# A minibinder for a TrmB family transcriptional regulator

The target is a TrmB family transcriptional regulator from Thermoplasmata, or possibly one domain of it. Its binding site is mostly helical, with neighboring loops, and mixes hydrophobic and charged side chains. The binder has 70 residues and meets it with two helices.

Target sequence: MNRSETMDVKAFPKIGANCENAVRCFFDLNQQDLRVYRELLENGPGTAQEIGERIGRDRSTAYRSASKLVANHLAVKLVKNRGGGGIYHVYQAVDPFQVQTLLKEAIEEWYNEVMNVVERTAGELRG

Starting binder: QEEEEEEEEEEEKKKKEEKLILMIQMYLAFKKHLKIFREMKKNGASHFDLLEFILQFTQVMKGFVEALQQ

Predicted starting complex, target first:
Amino acid sequence: MNRSETMDVKAFPKIGANCENAVRCFFDLNQQDLRVYRELLENGPGTAQEIGERIGRDRSTAYRSASKLVANHLAVKLVKNRGGGGIYHVYQAVDPFQVQTLLKEAIEEWYNEVMNVVERTAGELRG
Amino acid sequence: QEEEEEEEEEEEKKKKEEKLILMIQMYLAFKKHLKIFREMKKNGASHFDLLEFILQFTQVMKGFVEALQQ
Repeated sequence: MNRSETMDVKAFPKIGANCENAVRCFFDLNQQDLRVYRELLENGPGTAQEIGERIGRDRSTAYRSASKLVANHLAVKLVKNRGGGGIYHVYQAVDPFQVQTLLKEAIEEWYNEVMNVVERTAGELRG
Repeated sequence: QEEEEEEEEEEEKKKKEEKLILMIQMYLAFKKHLKIFREMKKNGASHFDLLEFILQFTQVMKGFVEALQQ
């Protein structure tokens, strides 16, 4: 009953929220990771060092958050030139319209998976 | 004075940022639950387990929609 009929919708997903049941935690990103996304969106692309300076954390912490954003398609890693032939990488936030497209695609995939299960339900009842 | 206008502009910006974060959280929730659902099917979860999972996630999505409508 409690697992199947009533979900705690007021326990709205948060960064680092604990999801111990079969539904699993639905965030890979914590609040610091999302803060990095916002900083990149508002203040433009930056290296891990620059991101760290913007958020008051060290470079390695910023690098981990930026890398998680890239893994989730919320940021991209760009190659830049130093003017003397050297190369360095910057991270750029994916803009909100592209995030909306990602959400739409995720919803469509979920819809298709759900419909496959629903379509089997009537067949199982007829026996 | 201008202080009231500045406060209203900051409140509107904060609401827009909150909605952007909610949209990102929805995207991540769909991606994670889709992955779990596919793993449940691959591991032989029963039809009832799959329906229960769908129902649980539907309630989570209703919460996101309600939050976005503020």

Every structure and outcome here is a computed view of the interface, not a laboratory measurement. Each design is compared with its parent, the best design up to that point.

## Along helix 1

The first design changes binder Leu34 to Thr and is predicted to bind better. Leucine lies against target Glu109, Trp110 and Glu113, whereas threonine keeps only Glu109. The binder shifts, bringing its His33 to target Trp110 and its Leu20 and Ile24 to target Val99. A smaller, more polar residue may suit this acidic spot and let its neighbors settle. This design becomes the parent.

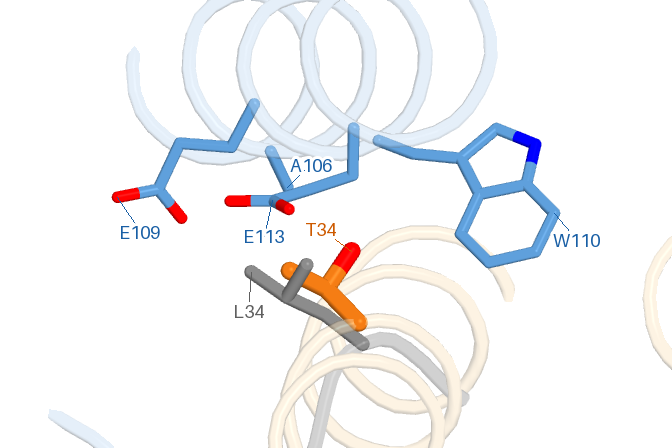
Leu34 to Thr beside target Glu109, Trp110 and Glu113, with the old side chain gray, the new one orange and target residues blue. Dashes in these pictures mark polar contacts in a single prediction; the text counts only contacts that most of the models share.

Changing binder Gln25 to Glu leaves predicted binding about the same. Either side chain only grazes target Leu34, so the added charge probably has little to act on. The parent stays.

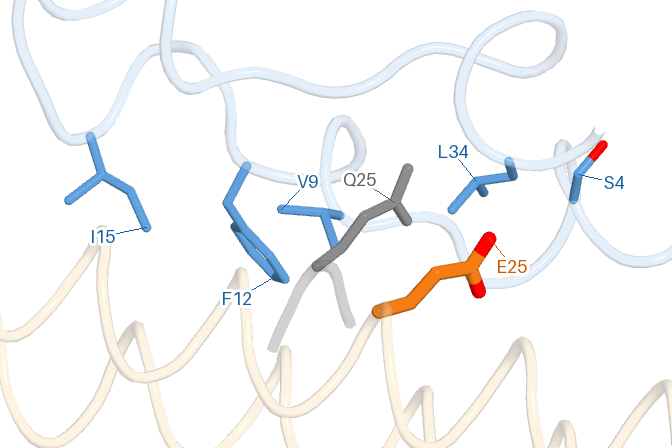
Gln25 to Glu, with target Phe12, Ile15 and Leu34.

With binder Phe37 to Tyr, the design is predicted to bind worse and is set aside. Both rings rest against target Trp110, Glu113 and Val117, but binder Lys41 loses its hydrogen bond to the backbone of target Glu113. The added hydroxyl may fit poorly on this largely nonpolar surface.

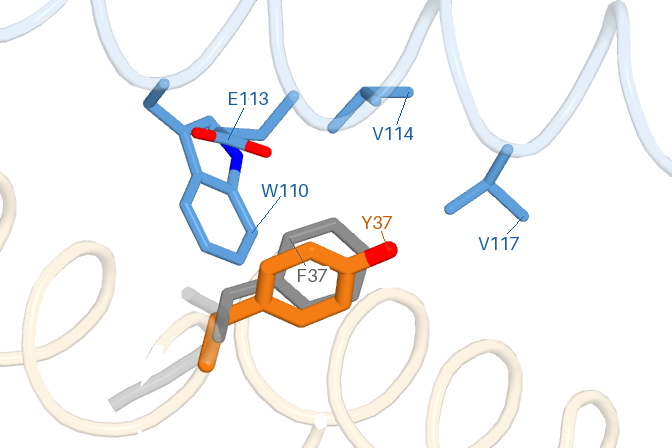
Phe37 to Tyr, with target Trp110, Glu113, Val114 and Val117.

## The facing surfaces of both helices

Three binder replacements, Leu20 to Ile, Phe57 to Met and Phe64 to Leu, together make no clear difference to predicted binding. Ile20 keeps target Tyr37 and Pro96 but loses Val99. On helix 2, Met57 takes over the contact with target Trp110, and Leu64 newly reaches target Phe27. These hydrophobic exchanges seem tolerated, but none is kept.

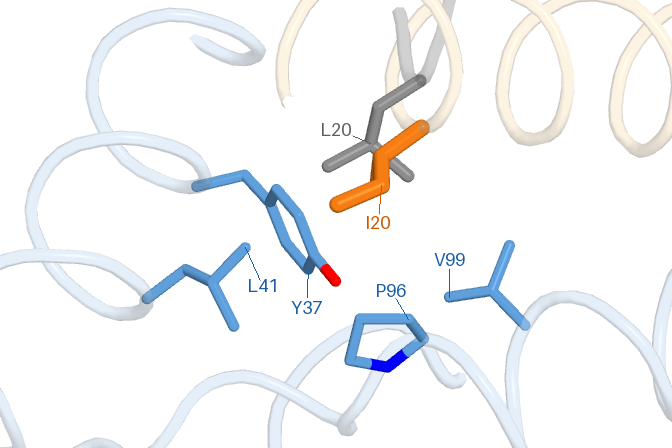
Leu20 to Ile, with target Tyr37, Leu41, Pro96 and Val99.

Binder Gln56 to Asn, also on helix 2, is predicted to bind about as well as the parent, which stays. Neither amide touches the target consistently, which may be why shortening it matters little.

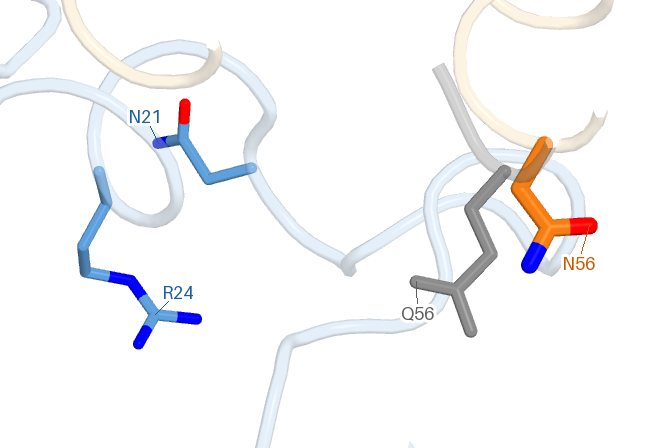
Gln56 to Asn, with target Asn21 and Arg24.

Binder Tyr27 to Ala is predicted to bind far worse and is discarded. In the middle of helix 1, the tyrosine fits against target Leu74, Leu102 and Leu103 and forms a hydrogen bond to the backbone of target Asn72. Alanine loses that bond and the Leu74 contact, and the binder shifts. The site appears to favor a large ring with a polar tip.

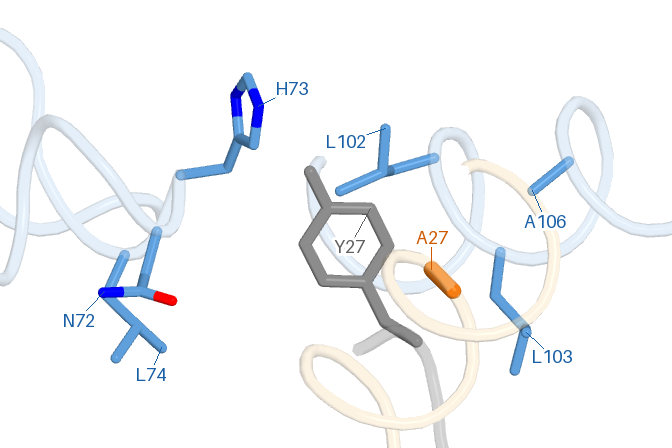
Tyr27 to Ala, with target Asn72, Leu74, Leu102 and Leu103.

One helical turn away, binder Phe30 to Tyr has little effect on predicted binding. Although the binder moves, the ring retains target Leu103, Ala106, Ile107 and Trp110. There seems to be room for a hydroxyl here, but no benefit, so Phe30 remains.

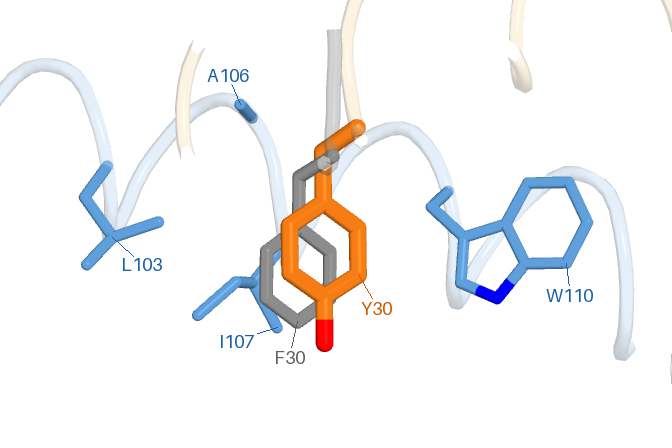
Phe30 to Tyr, with target Leu103, Ala106, Ile107 and Trp110.

## The flanks of the interface

The design combining binder Glu10 to Lys, Glu17 to Ile and Gln25 to Glu is predicted to bind better. Position 10 has no lasting target contact in either form. Glu17 sat close to the like charge of target Glu42, whereas Ile17 rests against target Arg38 and Glu42. Glu25 now lies against target Phe27 and Leu34. Relief of charge repulsion is a plausible cause, especially as Glu25 alone changed little, but Ile17 is not tested separately. All three replacements pass into the new parent.

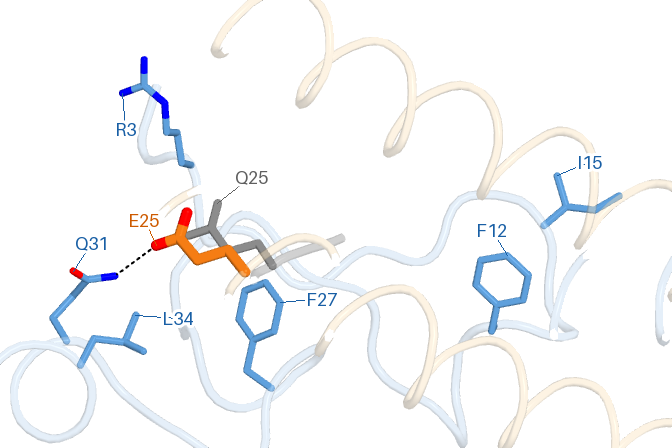
Gln25 to Glu, with target Phe27, Gln31 and Leu34.

Binder Tyr27 to Ala, Thr34 to Pro and Lys41 to Glu give a design predicted to bind far worse. It has no reliably modelled placement, so its contacts cannot be read. Beyond the loss of the tyrosine, proline may disrupt helix 1, and Glu41 may repel target Glu113, with which the lysine formed a salt bridge. The parent is retained.

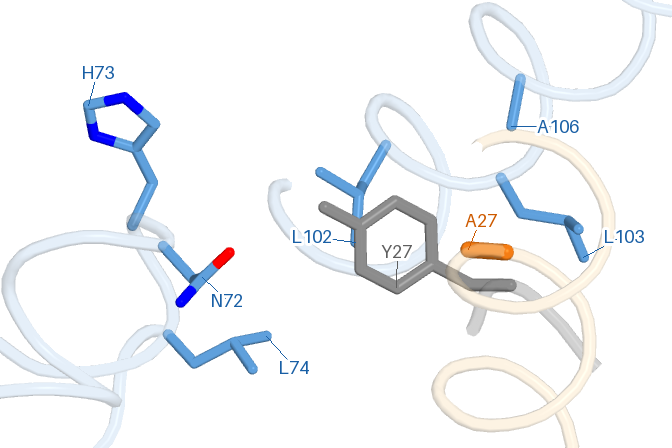
Tyr27 to Ala, with target Asn72, Leu74, Leu102 and Leu103.

Predicted binding holds steady with binder Glu18 to Asp, Leu20 to Ala and His47 to Asn. Asp18 preserves the salt bridge to target Arg38, while Ala20 gives up target Tyr37 and Val99 and keeps Pro96. On helix 2, Asn47 forms a hydrogen bond to target Arg120 in place of the histidine's bond to target Thr121. The binder shifts, and the parent stays.

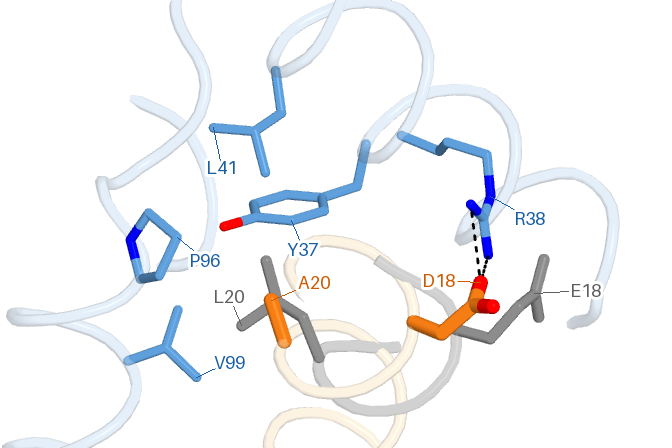
Leu20 to Ala and Glu18 to Asp, with target Tyr37, Arg38, Pro96 and Val99.

## Position 27 and its surroundings

Binder Leu22 to Tyr, Tyr27 to Phe and Phe57 to Asn together are predicted to bind far worse, and are dropped. Leu22 had no regular target contact, Phe27 lacks the hydroxyl for bonding to target Asn72, and Asn57 replaces a ring that lay against target Trp110. The modelled arrangement is too uncertain to show which change matters.

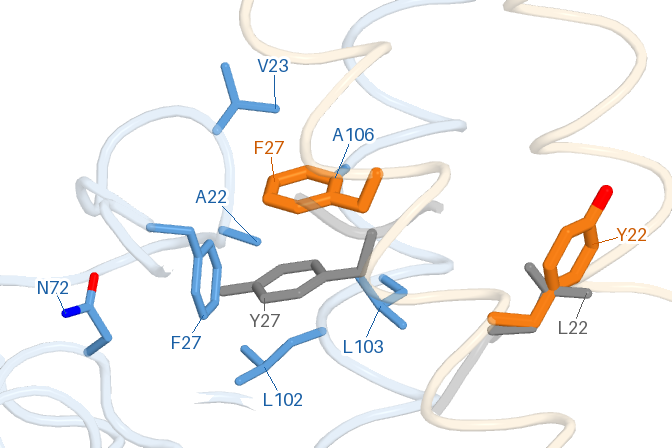
Tyr27 to Phe and Leu22 to Tyr, with target Phe27, Asn72, Leu102 and Leu103.

Made alone in the current parent, binder Tyr27 to Ala is again predicted to bind far worse. The bond to target Asn72 and the contact with target Leu74 disappear, and as the binder shifts, its Leu28 also leaves target Asn72. Tyr27 stays, and seems to position its neighbors as well as itself.

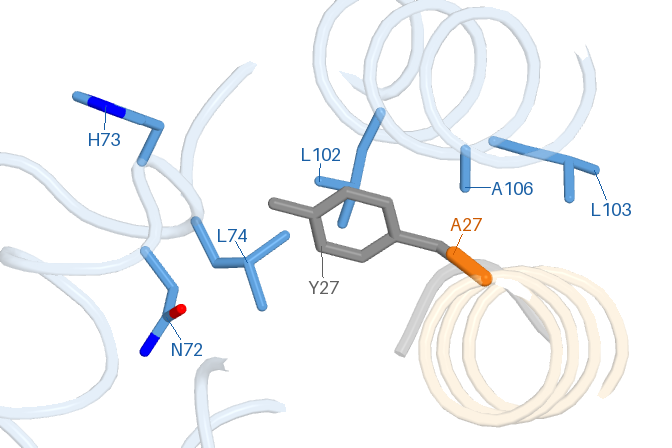
Tyr27 to Ala, with target Asn72, His73, Leu74 and Leu102.

A design with binder Gln1 to Asn, Tyr27 to Ala and Phe37 to Leu is predicted to bind worse and is not kept. The terminal residue makes no steady contact either way. Ala27 suffers the same losses as before, and Leu37 keeps target Trp110 and Glu113 but misses Val117. The contacts do not explain why the decline is milder than with Ala27 alone.

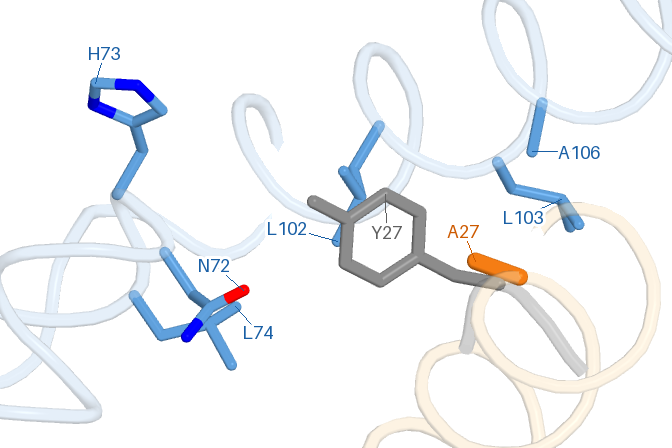
Tyr27 to Ala, with target Asn72, Leu74, Leu103 and Ala106.

Combining binder Glu25 to Trp, Tyr27 to Phe and Phe53 to Leu also yields a design predicted to bind worse. Trp25 extends its reach to target Val23, Asn30 and Gln31. Phe27 keeps the tyrosine's leucine contacts and adds target Ala106, but cannot bond to target Asn72. As the binder shifts, its positions 37, 53 and 54 all lose target Trp110, with Leu53 meeting target Val9 instead. The new contacts apparently do not offset the losses, and the parent stands.

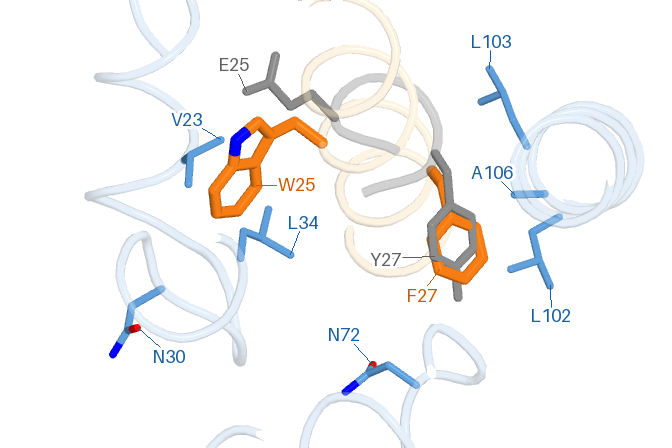
Tyr27 to Phe and Glu25 to Trp, with target Val23, Asn30, Leu34, Asn72 and Leu102.

With binder Glu25 to Gln, Tyr27 to Phe and Phe37 to Leu, the design is predicted to bind far worse and is discarded. Gln25 loses target Leu34, and Leu37 loses target Val117. Phe27 gains target His73 and Ala106 but gives up Leu74 and the Asn72 bond. Each design containing Phe27 has declined, which suggests that the hydroxyl matters, although other replacements always accompany it.

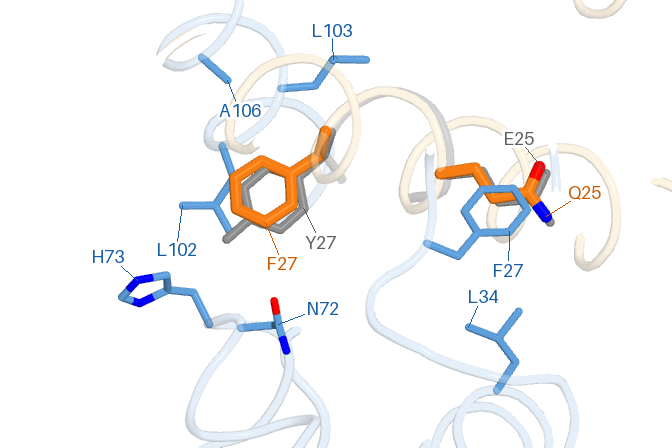
Tyr27 to Phe and Glu25 to Gln, with target Phe27, Leu34, Asn72 and His73.

## Polar positions on helix 1 and beyond

Binder His33 to Gln is predicted to bind worse, so the histidine stays. Its ring touches target Met7, Phe26 and Trp110, of which glutamine keeps only Trp110. A flat ring probably bridges these side chains better than a flexible amide.

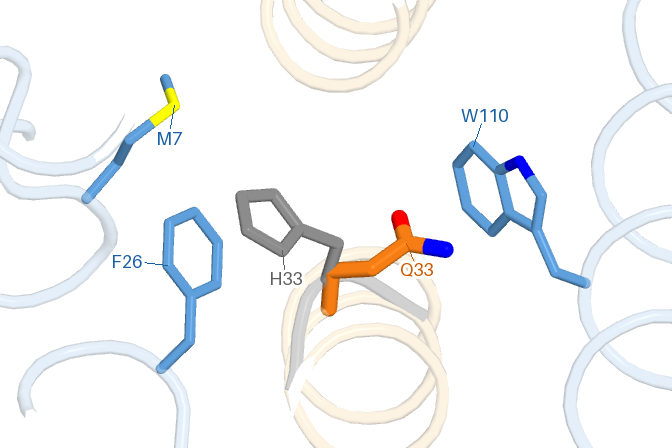
His33 to Gln, with target Met7, Phe26 and Trp110.

Binder Leu20 to Asp leaves predicted binding essentially unchanged and is not adopted. Aspartate retains target Pro96 and loses Tyr37 and Val99. Together with the isoleucine and alanine designs, this suggests that the leucine contributes little despite its contacts.

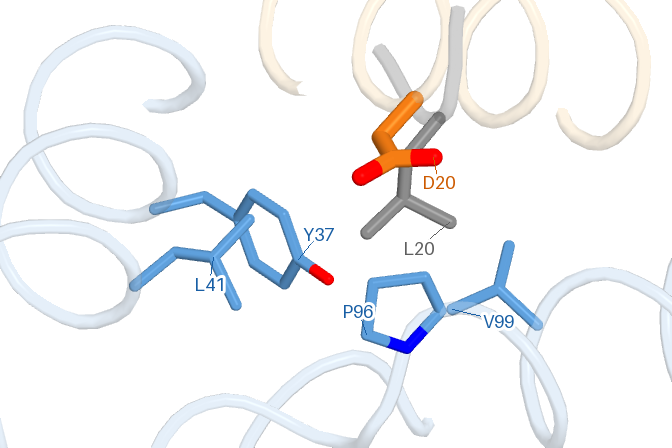
Leu20 to Asp, with target Tyr37, Pro96 and Val99.

Changing binder Arg38 to Tyr gives a design predicted to bind worse. Arginine forms salt bridges with target Glu109 and Glu113, while tyrosine merely brushes Glu113. This acidic patch evidently favors a positive charge, and Arg38 is retained.

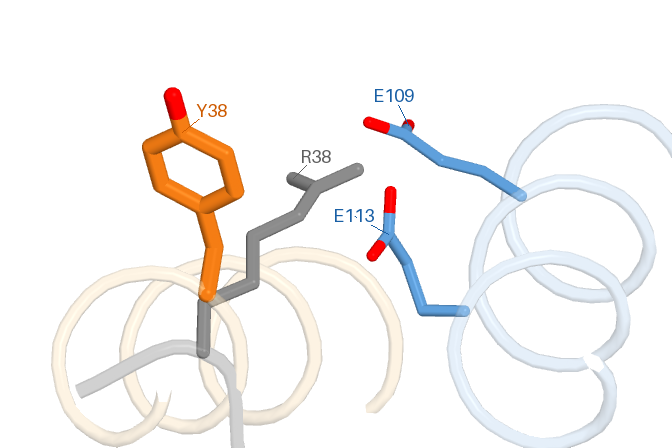
Arg38 to Tyr, with target Glu109 and Glu113.

Binder Glu18 to Leu, Glu52 to Met and Ala67 to Asn are together predicted to bind worse and are left out. Leu18 loses the salt bridge to target Arg38, while the two helix 2 positions lack steady target contacts before and after. The missing charge pair is a likely cause, though not an isolated one, and binder Phe37 also loses target Trp110.

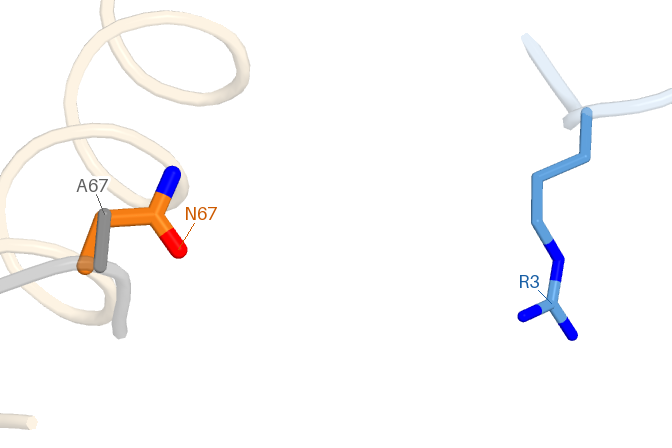
Ala67 to Asn, with target Arg3.

## What the target favors

The best design carries Glu10 to Lys, Glu17 to Ile, Gln25 to Glu and Leu34 to Thr. It is predicted to bind far better than the starting binder, with a confidently modelled interface.

Final binder: QEEEEEEEEKEEKKKKIEKLILMIEMYLAFKKHTKIFREMKKNGASHFDLLEFILQFTQVMKGFVEALQQ

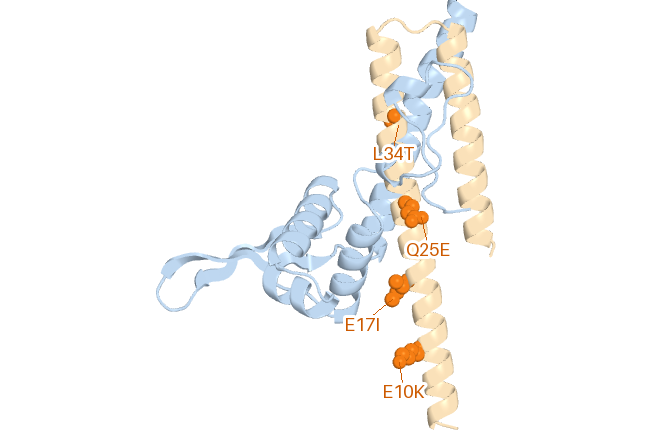
The final complex, with the target pale blue, the binder pale orange and side chains that differ from the start as orange spheres.

Above all, the predictions favor tyrosine at binder position 27, filling the site at target Leu74, Leu102 and Leu103 and bonding to the backbone of target Asn72. Around target Trp110, they favor an aromatic ring at binder position 30, histidine at 33 and phenylalanine at 37, with helix 2 adding hydrophobic contacts. Beside target Glu109 and Glu113, they favor a small, polar threonine at binder position 34 and a positive charge at 38, and probably at 41.

On evidence from combined replacements, the other flank suits an uncharged, hydrophobic residue at binder position 17 and an acid at 18, opposite target Arg38. Binder positions 20 and 56 appear permissive. The predictions argue against shrinking binder Tyr27, adding a hydroxyl to Phe37, or losing the His33 ring or the Arg38 charge. More tentatively, they disfavor proline within helix 1 and acids facing the target's glutamates.